The surface covered by the binder lay on a GTP diphosphokinase from Bacillota, where helices bearing both hydrophobic and charged side chains run alongside the strands of a β-sheet. The binder was a helical minibinder of 70 residues. All structures and binding effects described here were computed, not measured.

Target sequence: MSEIKWNEFLIPYSQAVDELKIKFRNLRKEFLEKNEHSPIEFVTGRVKTVDSIKEKMRRRFISKELLEQDMQDIAGIRIQCQFVEDIYEVAKLLHIREDMRVIEERDYIANSKPSGYRSYHVVIEYPIQTSNGQINILAEIQIRTLAMNFWSTIEHSLNYKYKGDFPEEINERLKRAAEASFMLDEEMSKIREEIQDAQQYFTDRKRDLNGPTEQDKK

Starting binder: SRLERLAGNIGMVEFLIRILKARIKRQKRNGDSEDDIEESELLLKFFKKQLRMLESLYDKTAAEVRAAAQ

Here is the predicted structure of the unmutated complex.
Amino acid sequence: MSEIKWNEFLIPYSQAVDELKIKFRNLRKEFLEKNEHSPIEFVTGRVKTVDSIKEKMRRRFISKELLEQDMQDIAGIRIQCQFVEDIYEVAKLLHIREDMRVIEERDYIANSKPSGYRSYHVVIEYPIQTSNGQINILAEIQIRTLAMNFWSTIEHSLNYKYKGDFPEEINERLKRAAEASFMLDEEMSKIREEIQDAQQYFTDRKRDLNGPTEQDKK
Amino acid sequence: SRLERLAGNIGMVEFLIRILKARIKRQKRNGDSEDDIEESELLLKFFKKQLRMLESLYDKTAAEVRAAAQ
């Protein structure tokens, strides 16, 4: 009576993950077909495991009656970007779409967590068409650079082994990894700016070398 | 210097690649899901692409520095 039929419960979340992966991969493809830099390098997704759902319900005091509205990350999408600036471009692109609604944003890049965790989180409300009509589900989209994924992946693996109580030597290595990740992202941003400045310089030099047009002389 | 920054960044990416390779080995040994392994392999492919870009930029910058010194 009080048991959730998890296989049935998760069907719309699995559908949402499949559809959203396709939509964001097609958005990337659109940029590439136009010979433009894509702010998206690749997209992955997953549905939270039943055990993870149950643990989070217990930890956050989420009732089964309010599970669908209170747990925002049952459907999870991860978008990988080359530059930090691309993360904000992806966030902007999400806001203009009409097939989903952004309901929450959390900028952990500008406001990094004390642990060193960096990411950009967007929660969307996404309509799913089922055999019984439309329902809206929540999905969490995490937008990261490659460097941000490495730190998270290493930290997660170490947390699992040590249950969050790291030896001091391991904590120092994790701190250095966080610093290296941040420094790599800073250098990537400088490279991006240099590319943009070079493009503007060539545009301005081209204009100066050509002088007044035939239209101006007439 | 720009060359020193690029060399540091190359070293950092090389380090992260080694860590990710070890993670993929562990995921395959532990029988992690195909989706998790594929995600890790996509990350590795992209970090290798990023390394090649940085190395190319280093070589170009080094050549420019040598030419300016002559």

## Variant 1: L54M

L54M, in the binder's second helix, was disfavored by the calculation, so the start remained the running best. Methionine is more flexible than leucine, but neither design could be placed reliably on the target, leaving no contacts to explain the difference.

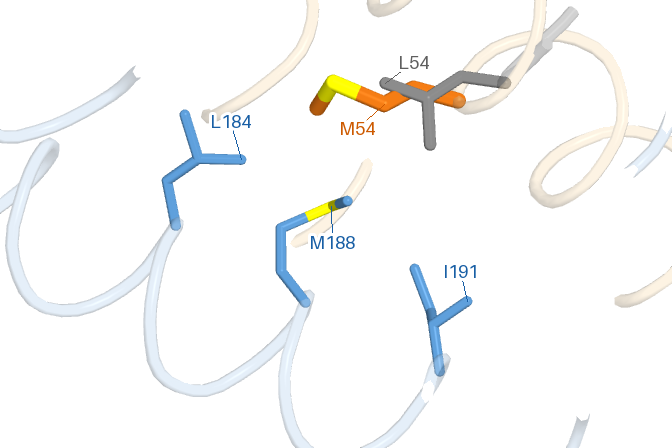
L54M, with the old side chain in gray, the new one in orange, and target Leu184, Met188 and Ile191 in blue. Dashes in these pictures mark polar contacts in a single prediction; only those that persist from model to model count as bonds in the text.

## Variant 2: L6R

With L6R in the first helix, predicted affinity was lower, and the mutation was dropped. A hydrophobic side chain became positively charged, but the binding mode was again too uncertain to interpret.

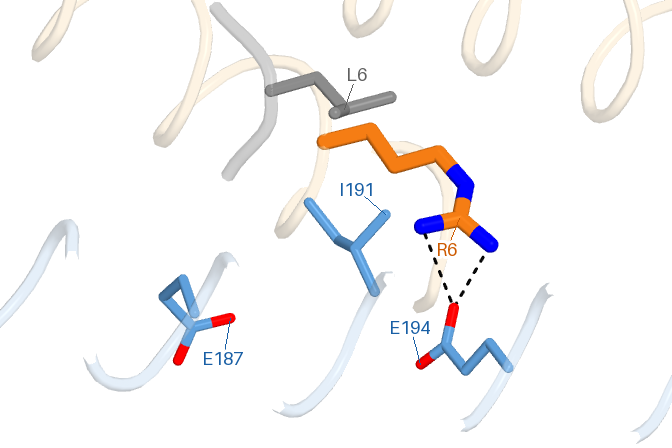
L6R beside target Glu187, Ile191 and Glu194.

## Variant 3: L16Y+L57Y

L16Y+L57Y made the modelled interaction far stronger and became the running best. The binder now took up a well-defined position. Its Tyr16, in the first helix, lay against target Phe150 and hydrogen-bonded to target Ser181, while its Tyr57, in the second, rested on target Ile191. Tyrosine offers a ring for packing and a hydroxyl for polar partners, which plausibly suited this mixed surface. This variant alone could not divide the credit between the mutations.

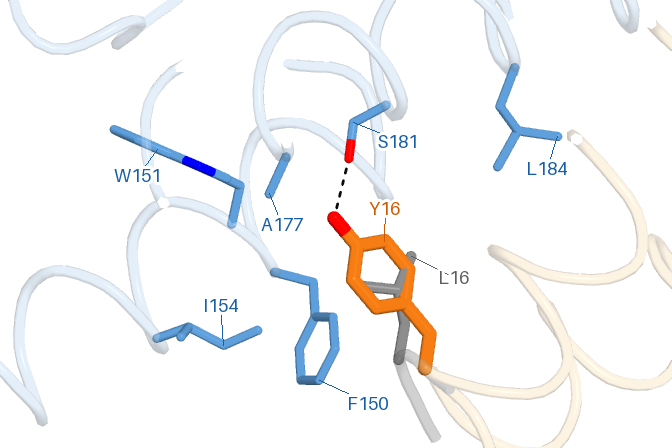
L16Y among target Phe150, Trp151, Ile154, Ala177, Ser181 and Leu184.

## Variant 4: N9I

The N9I variant was expected to be a weaker binder and was set aside. Binder Asn9, in the first helix, had touched target Leu184 and Glu187; isoleucine kept both and added target Met183. Elsewhere, binder Phe47 reached target Leu184, while binder Met53 left target Ile191. A nonpolar group beside a glutamate may have cost more than the added packing returned.

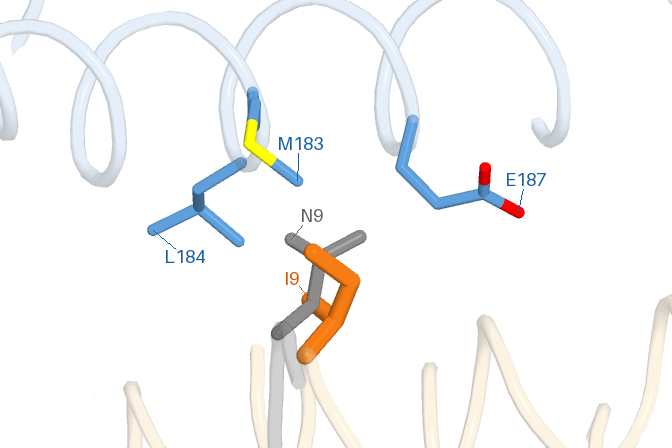
N9I with target Met183, Leu184 and Glu187.

## Variant 5: Y57I

Y57I left predicted affinity about the same, and tyrosine stayed. Either side chain met target Ile191, and binder Met53 gained contact with target Ile195. The ring at binder position 57 therefore seemed dispensable.

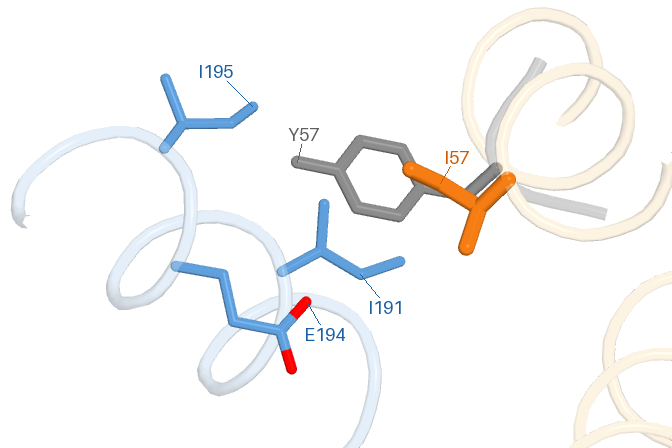
Y57I near target Ile191, Glu194 and Ile195.

## Variant 6: R5D

R5D made the design far less likely to bind, by the model, and was rejected. In the first helix, binder Arg5 had formed a salt bridge with target Glu187, despite lying near the positive target Lys190. With aspartate, no reliable placement emerged. Reversing the charge probably turned attraction to the glutamate into repulsion.

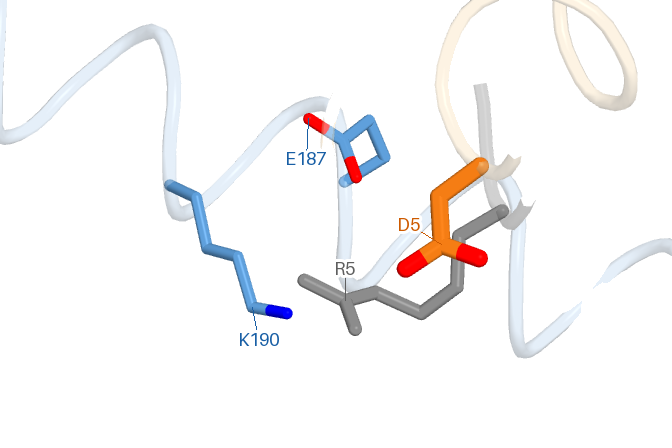
R5D with target Glu187 and Lys190.

## Variant 7: R23T+E39N

The calculation was roughly indifferent to R23T+E39N, and neither mutation was kept. Binder Arg23, in the first helix, had leaned on target Phe150 and hydrogen-bonded to target Thr153; threonine made no lasting contact. In the second helix, binder Glu39 had touched target Phe42 and hydrogen-bonded to target Gln80, whereas asparagine bonded to target Asn149 and Thr153. Binder Met12 and Leu43 also picked up target Leu184 and Asn149, respectively. Gains and losses may have cancelled.

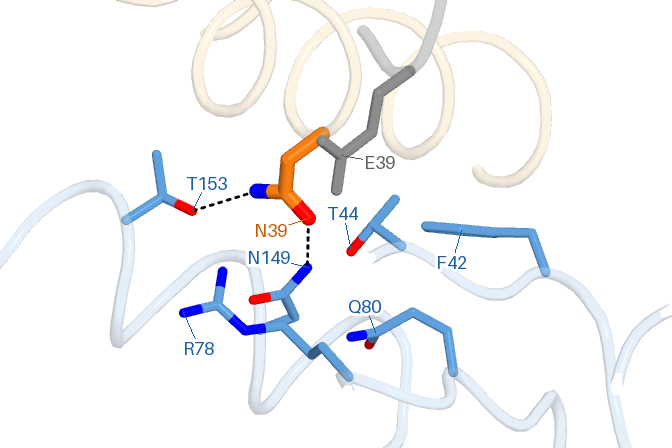
E39N amid target Phe42, Thr44, Arg78, Gln80, Asn149 and Thr153.

## Variant 8: Q50M

The modelled interaction got weaker with Q50M, so glutamine was retained. Binder Gln50, in the second helix, had sat against target Met188. Methionine touched both that residue and target Leu184, and binder Met12 gained target Ser181. These added contacts did not explain the decline.

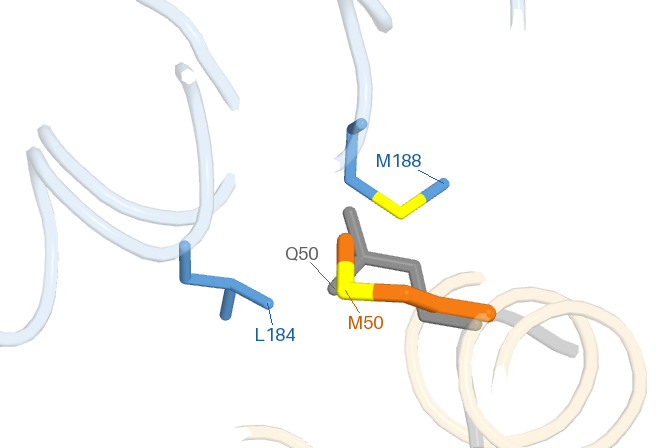
Q50M beside target Leu184 and Met188.

## Variant 9: L54P

L54P was strongly disfavored by the calculation and was discarded. Binder Leu54 had packed against target Met188, but the proline variant had no dependable binding mode. Proline lacks the backbone amide hydrogen that a helix needs, so it probably distorted the second helix.

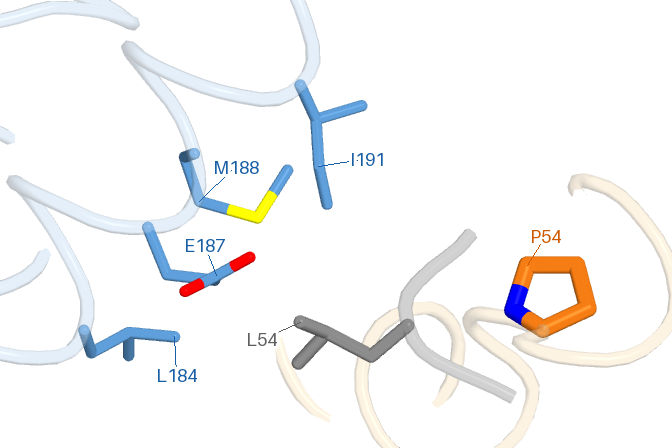
L54P laid onto the earlier design's pose, with target Leu184, Glu187, Met188 and Ile191.

## Variant 10: F46S

With F46S, predicted affinity was far higher, and this variant became the running best. Binder Phe46, in the second helix, had lain against target Gln82 and Leu146. Serine still touched target Leu146, added target Glu41 and Phe42, hydrogen-bonded to that glutamate, and made a backbone hydrogen bond with target Gln82. A small hydroxyl side chain apparently suited this partly polar region by the sheet better than a bulky ring did.

The wider interface shifted too. Binder Glu39 gained a hydrogen bond to target Thr44, and binder Met12 met target Leu184. Binder Arg5 lost its salt bridge, and binder Tyr16 and Arg23 lost their hydrogen bonds to target Ser181 and Thr153, respectively.

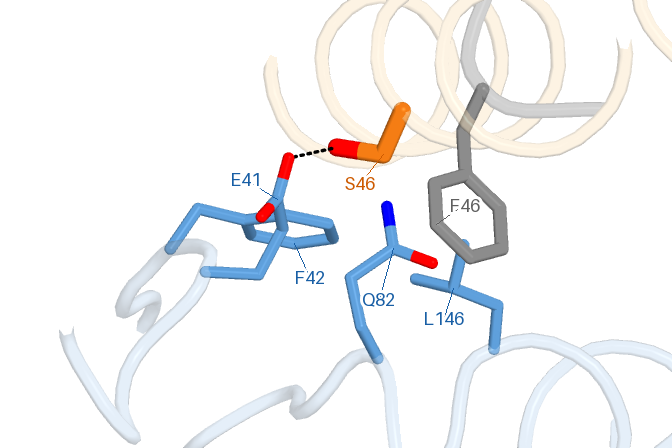
F46S with target Glu41, Phe42, Gln82 and Leu146.

## Variant 11: Y57A

The Y57A variant was expected to bind about as well as the running best, which stood. Binder Tyr57 had by now been touching target Ile191 and Glu194. Alanine kept only the isoleucine contact, and binder Leu54 reached that residue too, perhaps compensating.

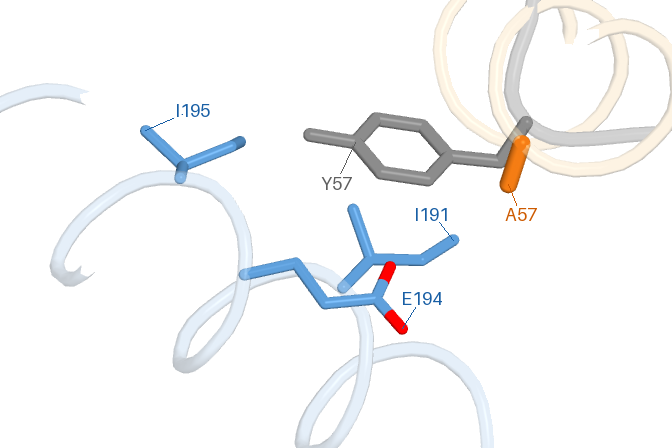
Y57A alongside target Ile191, Glu194 and Ile195.

## Variant 12: F47A

F47A was favored by the calculation and was carried forward. In the second helix, binder Phe47 had contacted target Leu146 and Phe150; alanine kept only the leucine. Binder Ile19 and Leu20 also left target Phe150, and binder Leu43 left target Leu146. In exchange, binder Met12 reached target Phe150, binder Arg5 met target Met183, and binder Asn9 hydrogen-bonded to the backbone of target Leu184. Removing the ring may have let the early turns of the first helix settle closer.

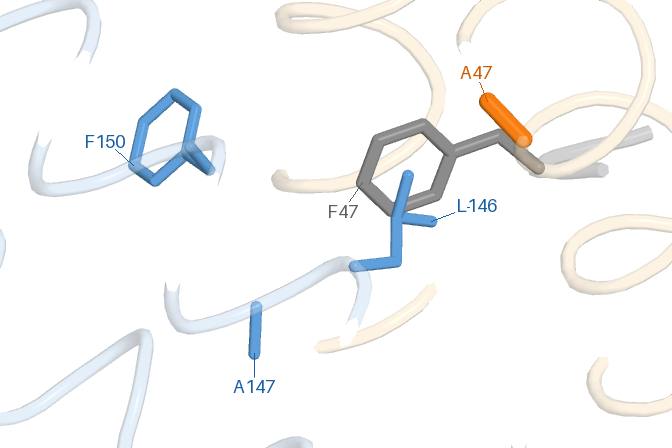
F47A near target Leu146, Ala147 and Phe150.

## Variant 13: L54I

L54I scarcely changed the modelled interaction and was not adopted. Binder Leu54 had been resting on target Leu184, whereas isoleucine rested on target Met188, apparently an even trade of hydrophobic contacts.

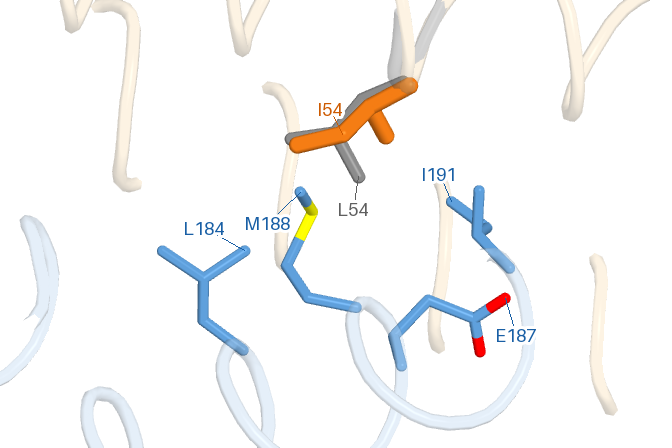
L54I with target Leu184, Glu187, Met188 and Ile191.

## Variant 14: Y57G

After Y57G, the design was about as likely to bind, by the model, and the running best held. Glycine gave up the tyrosine's contacts with target Ile191 and Glu194, while binder Met53 moved from target Ile191 to target Gln82 and Phe83. Since isoleucine, alanine and glycine were all tolerated here, binder Tyr16 was the likelier source of the gain in variant 3, although L16Y was never tried alone.

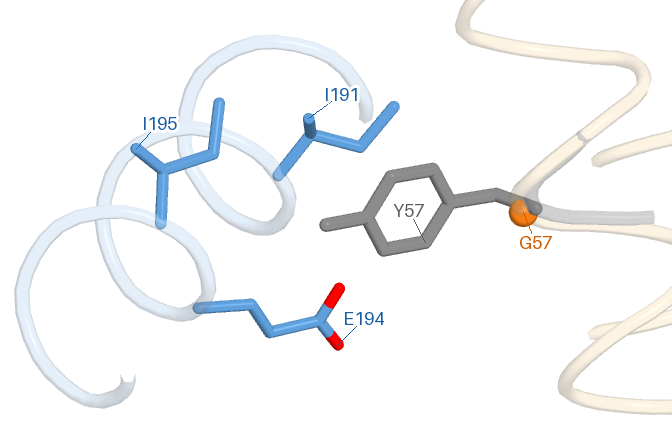
Y57G beside target Ile191, Glu194 and Ile195.

## Variant 15: Q50E+S56K

Predicted affinity stayed about level with Q50E+S56K, and the pair was not kept. At binder position 50, glutamate touched target Leu146 and Met188, just as the similarly shaped glutamine had. Farther along the second helix, neither serine nor lysine at position 56 engaged the target consistently.

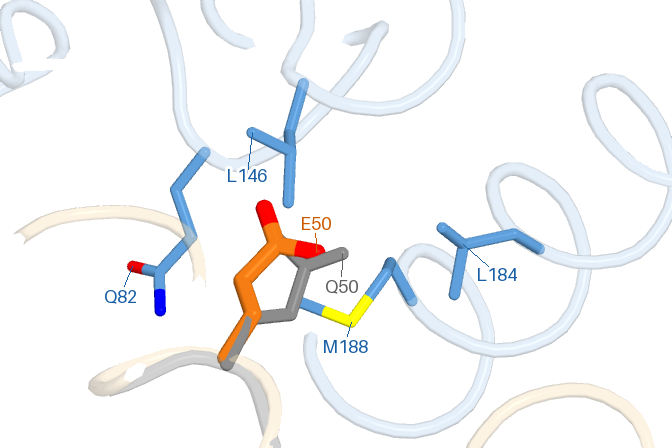
Q50E among target Gln82, Leu146, Leu184 and Met188.

## The overall best

The best design was variant 12, carrying L16Y+F46S+F47A+L57Y. It was expected to be a far stronger binder than the start, and its interface was modelled with confidence.

Final binder: SRLERLAGNIGMVEFYIRILKARIKRQKRNGDSEDDIEESELLLKSAKKQLRMLESYYDKTAAEVRAAAQ

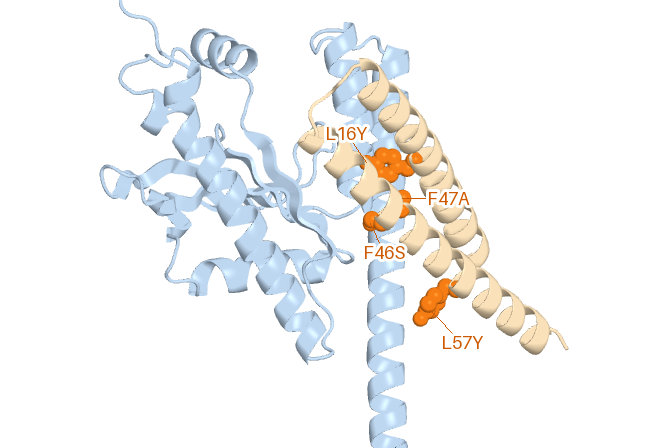
The whole final complex, with the target in pale blue, the binder in pale orange, and side chains that differ from the start as orange spheres.

## What this target wants from a binder

The predictions favored a hydrophobic center over target Leu146, Phe150 and Leu184, bordered by polar contacts. On the binder's first helix, they favored tyrosine at position 16, which in the final model packed against target Leu146 and Phe150 and hydrogen-bonded to target Thr153 and the backbone of target Asn149. Binder Met12, Val13 and Phe15 extended the hydrophobic cover. Polar asparagine was preferred to isoleucine at binder position 9, and arginine strongly to aspartate at 5.

On the binder's second helix, the calculation favored small side chains at 46 and 47: serine to hydrogen-bond with target Glu41 and Gln80, and alanine against target Leu146. Binder position 50 accepted glutamine or glutamate, 54 accepted leucine or isoleucine, and 57 needed no particular side chain. At the edges, binder Arg2 formed salt bridges with target Glu187 and Glu194, and binder Glu38 and Glu39 with target Arg25 and Arg78, respectively, though no variant isolated these pairings.

The predictions argued against phenylalanine at binder positions 46 and 47, aspartate at 5, methionine at 50 and proline at 54. Arginine at 6 and methionine at 54 were also disfavored, but were tried only where the binding mode was uncertain. Extra hydrophobic contact did not by itself raise predicted affinity.